The binder covers a mostly helical surface on a bacterial SCP2 domain-containing protein, where exposed leucine, isoleucine and methionine side chains lie among lysines and arginines.

Target sequence: MGFMYPSAEWMKELKRICNEDGEFKNSVGKFKGSFVFQVLPEPGKLEKPAFLKFAIADGSATDAGAAETLDELGDVDYVLEGNYTIWKEVISGKREPLRSIMTRKLKVTKGKQLTLLKNTKMAMRMISNSVKVSSVFADE

Starting binder sequence: SLTEEEKKEQEEYVRLAVEFAHDELEEAREKVRREGTEEARRAYRELKREYKEFLRSVLVEVQENPKAKRMVEEFLRQ

This is the structural model for those sequences.
């Protein structure tokens, strides 16, 4: 019924929703890239880090998953790192992702920040779709 | 090295980042004017510090682009 965040199942549901969303496809345009969203642990809320993969090409999300280490996910173009609370607020639509990057609450640890800035429509659409996931949170 | 098209893209996206930061700081400054609290002043100063740090990190990416570099440097002088 619900999808645990952060998990591979949660990312696959986001992929499904994005690929059924014509506005997401429009927002992707010609963008091609693979991401890892690295979720740092917070005691009492998330005890182990999570590495969430999402890949986009040809107007759609082409891969989604999770691993316990970055190396397990292969070579990816971008890594965005943030703690569990920050990510939970972002994927719940309670925290603006561009401001989070620009105030360093989300850190781009791999890839060029300027390339991410030009794709803000795609990022905002992904967040709009993440709100639609029936999420179960470890700290609730 | 960057192509001329890649340089123009950098310039456009640096401009957007600087404009976003400027607009956010103007909103925070207006809140200080309206409310007059030390809490609002601290929030403004912290936001300005954070945006300057972000744009310093962008400066590394644009070293080969004099126009983009100048836009970032102008913001940092505030």
């Amino acid at each position: 019924m619900g999808f645990m965040y952060p998990s591979a199942e949660w990312m696959k549901e986001l992929k499904r929703i994005c690929n059924e969303d014509g506005e997401f496809k429009n927002s992707v345009g010609k963008f091609k890239g693979s991401f890892v969203f690295q979720v740092l642990p917070e005691p009492g809320k998330l005890e182990k880090p999570a590495f969430l993969k999402f890949a986009i090409a040809d107007g759609s999300a082409t891969d989604a998953g999770a691993a316990e280490t970055l190396d397990e996910l292969g070579d990816v173009d971008y890594v965005l790192e943030g703690n569990y609370t920050i990510w939970k607020e972002v994927i719940s639509g309670k925290r603006e992702p561009l401001r989070s990057i620009m105030t360093r609450k989300l850190k781009v640890t791999k890839g060029k920040q300027l390339t991410l800035l030009k794709n803000t429509k795609m990022a905002m659409r992904m967040i709009s779709n993440s709100v639609k996931v029936s999420s179960v949170f470890a700290d609730e | 090295s960057l192509t001329e098209e890649e340089k123009k893209e950098q310039e456009e996206y640096v401009r957007l980042a600087v404009e976003f930061a400027h607009d956010e700081l103007e909103e925070a400054r207006e809140k200080v004017r309206r409310e007059g609290t030390e809490e609002a002043r601290r929030a403004y100063r912290e936001l300005k510090r954070e945006y300057k740090e972000f744009l310093r990190s962008v400066l590394v990416e644009v070293q080969e682009n004099p126009k983009a570099k100048r836009m970032v440097e102008e913001f940092l002088r505030q």

The binder is a 78-residue helical miniprotein, so every residue numbered above 78 belongs to the target. Its first two helices face target residues Leu98 to Lys105 and Lys112 to Lys118. All structures and effects here are computer predictions, and none has been measured in the laboratory. Each mutant is built on and compared with the working design, the best sequence up to that point.

Mutant 1 changes Ala17 to Gln and Tyr51 to Val, for a large predicted loss. In the working design, Ala17 grazes the target's Met102 and Leu117, and Tyr51 rests against Met102 and Thr103. The mutant cannot be placed reliably, so its contacts are unknown. A polar amide may fit poorly beside these nonpolar residues, and valine may be too short to replace a ring.

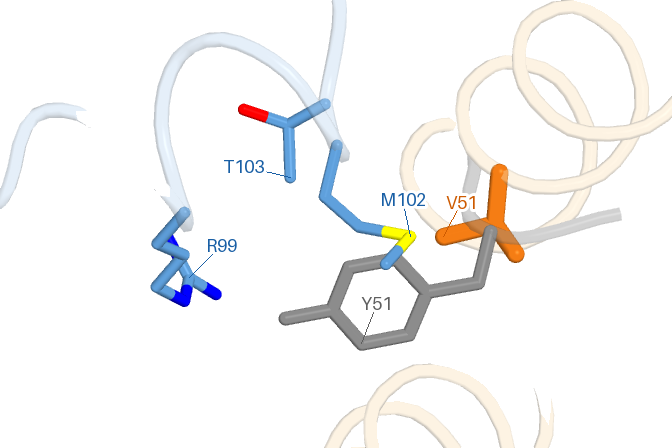
Tyr51 to Val near target Arg99, Met102 and Thr103, with the old side chain in gray, the new one in orange and target residues in blue. Here and below, any dashes link polar atoms that lie close in one sampled model; a bond that most other predictions lack is treated as absent in the text.

Mutant 2, with Glu24 to Lys and Glu61 to Arg, comes out behind in the prediction. Glu24 normally forms a salt bridge with the target's Arg99, while Glu61 lies against Lys112 and Gln113 and hydrogen-bonds to the backbone of Gln113 and Leu114. No dependable binding position emerges. Both edits bring positive charge toward basic residues, making repulsion a plausible cause.

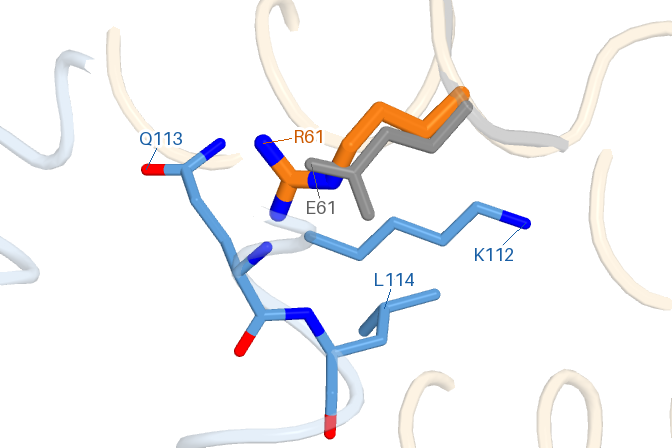
Glu61 to Arg, overlaid on the working design's pose, beside target Lys112, Gln113 and Leu114.

Changing Glu9 to Tyr and Glu24 to Tyr in mutant 3 is predicted to be severely damaging. The glutamates pair with the target's Lys118 and Arg99, respectively, and neutral rings cannot supply those salt bridges. The mutant's placement is uncertain, and either lost charge or added bulk could be responsible.

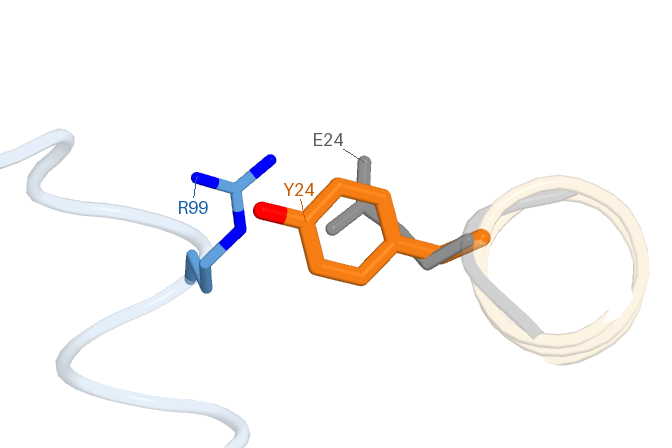
Glu24 to Tyr, overlaid on the working design's pose, beside target Arg99.

Mutant 4 combines Phe20 to Tyr with Tyr51 to Phe and gives a large predicted gain. Ring 20 keeps its contacts with the target's Leu98, Arg99 and Met102, and its new hydroxyl hydrogen-bonds to Glu96. Ring 51 stays against Met102 and Thr103, and the binder's Ala17 settles onto Met102. The pair seems to put a hydroxyl where it has a partner and remove one from a largely nonpolar site. Both edits enter the working design.

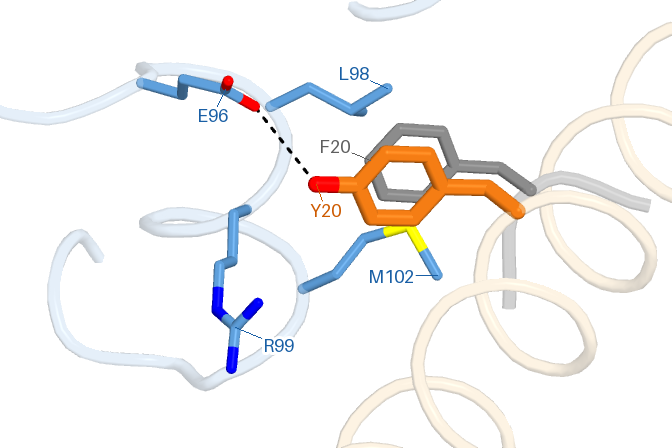
Phe20 to Tyr among target Glu96, Leu98, Arg99 and Met102.

In mutant 5, Gln10 to Leu, Leu16 to Ala, Glu24 to Gln and Leu55 to Phe together produce a predicted loss. Position 10 touches the target's Leu114 before and after, and position 16 has no lasting contact in either form. Gln24 trades the salt bridge to Arg99 for a hydrogen bond and packing, while Phe55 newly reaches Met102. Since the interface is largely retained or extended, the contacts do not explain the loss.

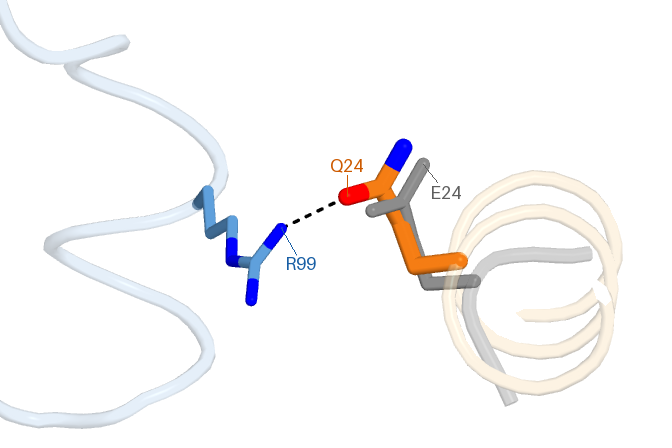
Glu24 to Gln beside target Arg99.

Mutant 6, carrying Tyr13 to Leu and Asp23 to Glu, comes out ahead in the prediction. Leu13 keeps the tyrosine's contacts with the target's Leu117 and Lys118 and adds Leu114, whereas position 23 stays off the interface. A compact aliphatic side chain may fit better between these leucines, although its effect is not isolated. Both edits are kept.

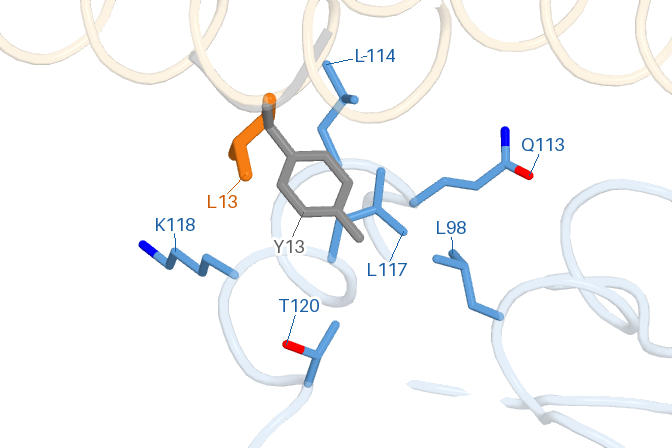
Tyr13 to Leu, with target residues including Leu114, Leu117 and Lys118.

A large predicted loss follows Phe51 to Ser and Phe54 to Leu in mutant 7. Ser51 gives up the ring's contacts with the target's Met102 and Thr103. Leu54 retains Met102 but exchanges Ile101 and Gln113 for Arg104. Elsewhere, the binder's Val14 leaves Leu114 and Glu50 forms a salt bridge with Arg104, suggesting that the interface shifts once the two rings no longer fill its center.

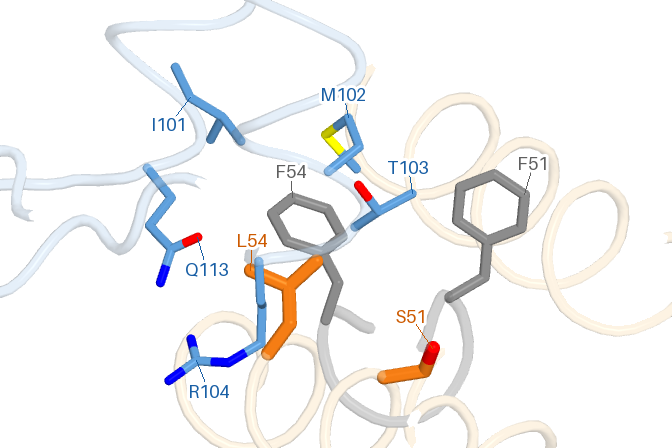
Phe51 to Ser and Phe54 to Leu near target Ile101, Met102, Thr103, Arg104 and Gln113.

Mutant 8 introduces Leu13 to Val, Ala17 to Leu, Glu24 to Ser and Leu55 to Phe, a set predicted to be advantageous. Val13 retains only the target's Lys118, but Leu17 now spans Met102 and Leu117. Phe55 reaches Met102, and the binder's Phe54 gains Leu117. Ser24 hydrogen-bonds to Arg99, so the salt bridge is dispensable in this setting. Fuller nonpolar packing probably helps, though Phe55 also appears in mutant 5 and cannot be credited alone. All four edits join the working design.

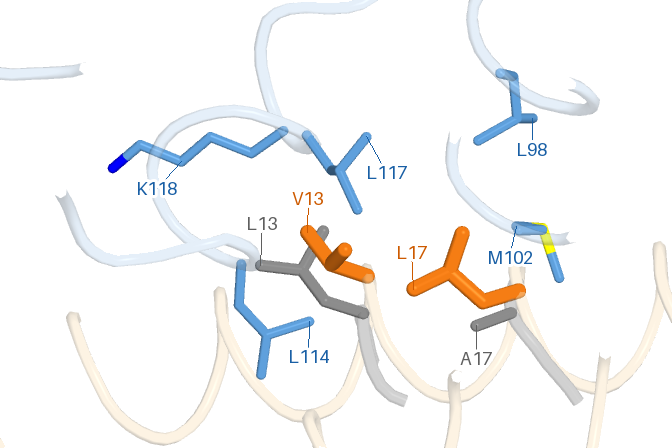
Leu13 to Val and Ala17 to Leu near target Leu98, Met102, Leu114, Leu117 and Lys118.

Mutant 9 makes the edits Glu35 to Tyr, Ala43 to Glu, Val58 to Ile and Gln63 to Glu, which are predicted to be tolerated, with little change. Only position 58 meets the target, where isoleucine keeps valine's contact with Leu114 and adds Gln113. The site appears to accept either branched side chain. The working design stays as it is.

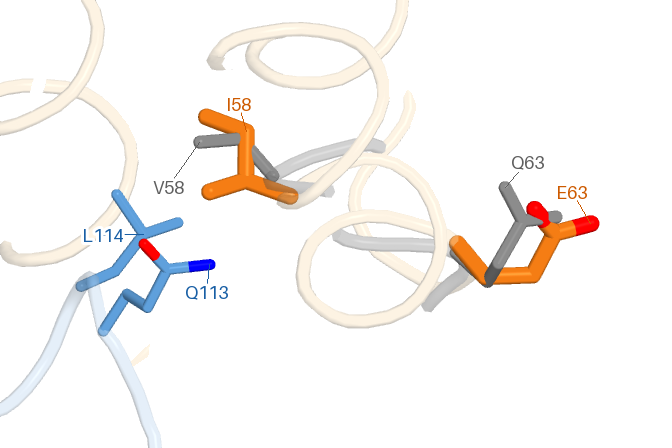
Val58 to Ile and Gln63 to Glu, shown with target Gln113 and Leu114.

With Arg70 to Glu and Phe75 to Ile, mutant 10 comes out about level in the prediction. Both positions lie on the binder's third helix and make no sustained target contact before or after, which probably explains why even a charge reversal matters little. Neither edit is kept.

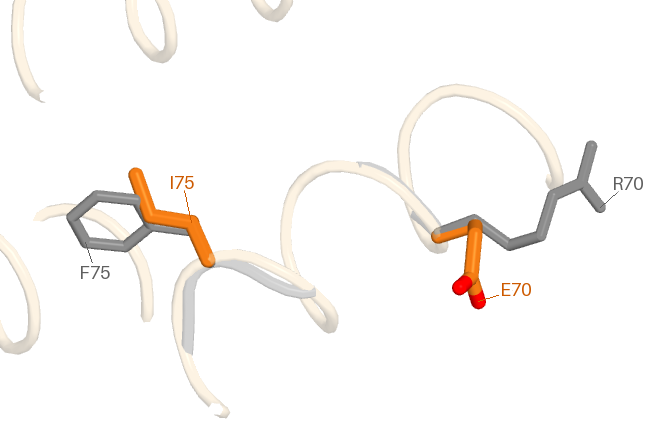
Arg70 to Glu and Phe75 to Ile, with no target residue near enough to be drawn.

Mutant 11 changes Glu50 to Ile and Glu61 to Phe and falls far behind in the prediction. Glu50 normally touches the target's Thr103 and forms a salt bridge with Lys105. Glu61 hydrogen-bonds to Gln113 and to the backbone of Gln113 and Leu114. The mutant has no trustworthy placement, possibly because hydrocarbon side chains can make none of these polar interactions.

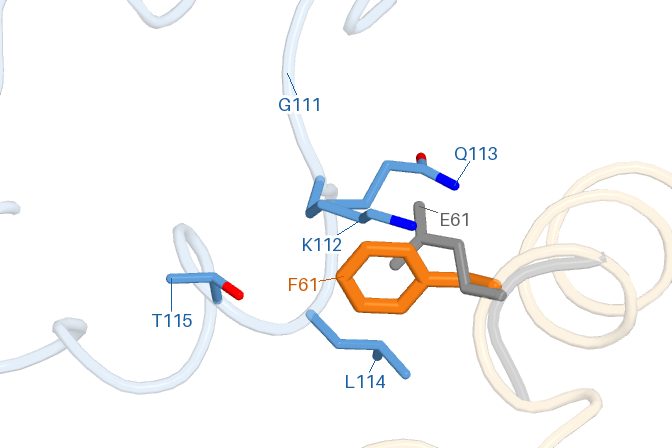
Glu61 to Phe, overlaid on the working design's pose, beside target Gly111 through Thr115.

Glu9 to Leu and Phe51 to Leu, in mutant 12, are predicted to be damaging. Leu9 only brushes the target's Lys118, where glutamate forms a salt bridge. Leu51 keeps Met102 but loses Thr103, and the binder's Leu47 comes away from Arg99. Together with the valine and serine results, this suggests that position 51 needs the breadth of a ring, although the lost charge may also contribute.

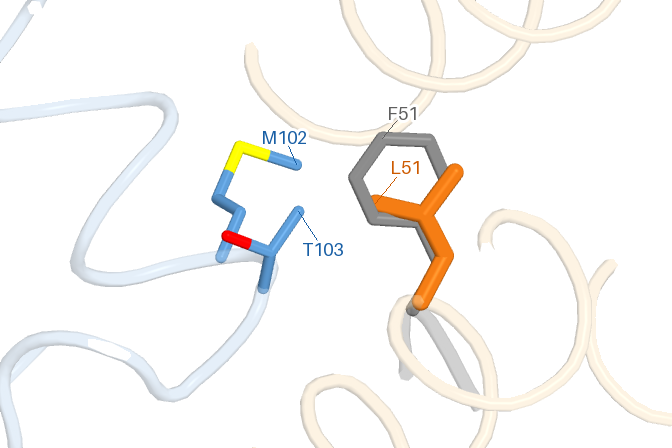
Phe51 to Leu beside target Met102 and Thr103.

For mutant 13, Leu47 to Met and Glu61 to Ser bring a large predicted loss. Met47 has only a marginal contact with the target's Arg99, against which leucine rests. Ser61 loses the hydrogen bonds to Gln113 and Leu114, presumably being too short to reach. The binder's Ser57 also releases Gln113, Val14 leaves Leu114, and Glu50 switches from Lys105 to Arg104. New polar contacts to Arg99 from the binder's Tyr20 and Glu27 apparently do not compensate.

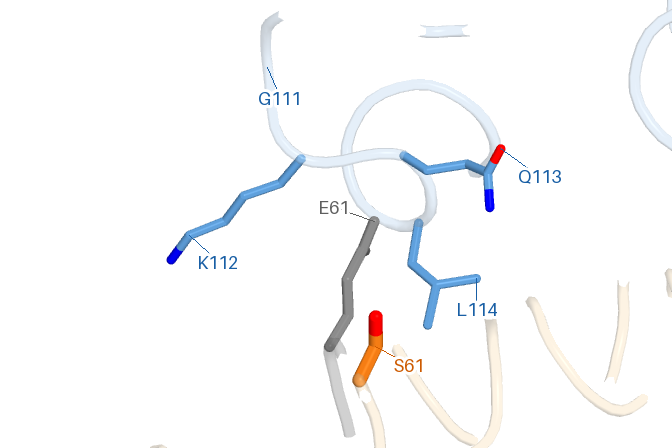
Glu61 to Ser beside target Gly111, Lys112, Gln113 and Leu114.

Mutant 14 pairs Glu50 to Trp with Phe54 to Leu, and the prediction puts it far behind. Tryptophan cannot reproduce the salt bridge to the target's Lys105, and leucine offers less surface than the ring that covers Ile101, Met102 and Leu117. The binding position is unresolved, so these explanations rest on the old contacts alone.

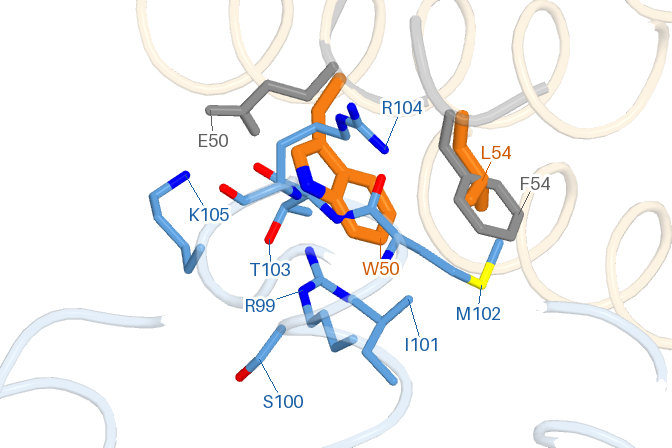
Glu50 to Trp and Phe54 to Leu, overlaid on the working design's pose, along target Arg99 through Lys105.

In mutant 15, Glu53 to Gln and Glu61 to Trp are predicted to be highly damaging. Position 53 withdraws to a faint contact with the target's Arg104. Trp61 still lies against Gln113 and Leu114 but makes none of glutamate's hydrogen bonds, and the binder's Val14, Phe54 and Ser57 lose Leu114, Ile101 and Gln113, respectively. Bulk seems a poor substitute for a carboxylate that accepts backbone hydrogen bonds.

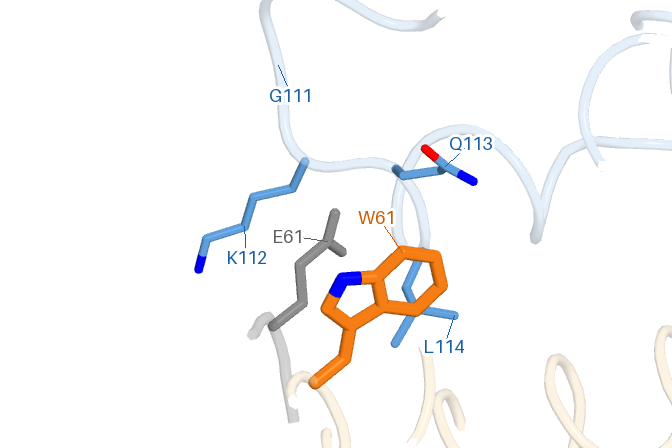
Glu61 to Trp beside target Gly111, Lys112, Gln113 and Leu114.

Mutant 16, with Phe55 to Arg and Ser57 to Asn, shows a large predicted loss. Arg55 abandons the target's Met102, and Asn57 only skims Arg104 and Gln113 in place of serine's hydrogen bond to Gln113. The binder's Ser24 and Phe54 also lose Arg99 and Leu117, respectively. A charge beside the nonpolar center and a longer side chain at position 57 may both disturb the fit.

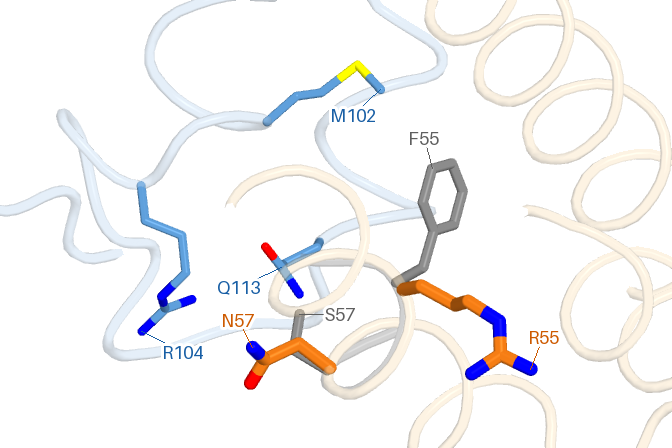
Phe55 to Arg and Ser57 to Asn near target Met102, Arg104 and Gln113.

The best design overall is mutant 8, which has a confidently predicted interface and comes out far ahead of the start. It carries Val13, Leu17, Tyr20, Glu23, Ser24, Phe51 and Phe55.

Final binder sequence: SLTEEEKKEQEEVVRLLVEYAHESLEEAREKVRREGTEEARRAYRELKREFKEFFRSVLVEVQENPKAKRMVEEFLRQ

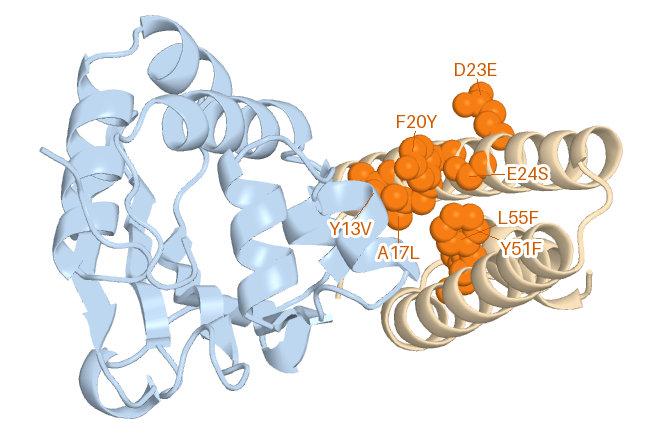
The whole final complex, with the target in pale blue, the binder in pale orange and side chains that differ from the start as orange spheres.

For this target, the predictions favor a nonpolar center with polar contacts around it, although no edit is tested alone. Binder Leu17, Phe51, Phe54 and Phe55 surround the target's Met102, while Val14 and a branched residue at position 58 cover Leu114. Position 13 does well with a compact aliphatic side chain, and Tyr20 combines packing with a hydrogen bond to Glu96.

At the rim, the predictions favor binder Glu9 facing Lys118, Glu50 facing Lys105, and serines at positions 24 and 57 bonding to Arg99 and Gln113. Glu61, which binds the backbone of Gln113 and Leu114, is best retained, since every mutant replacing it falls behind. They disfavor smaller side chains at positions 51 and 54, positive charges near this basic surface, and hydrophobic replacements for the rim glutamates. The edits tried on the third helix offer no predicted gain.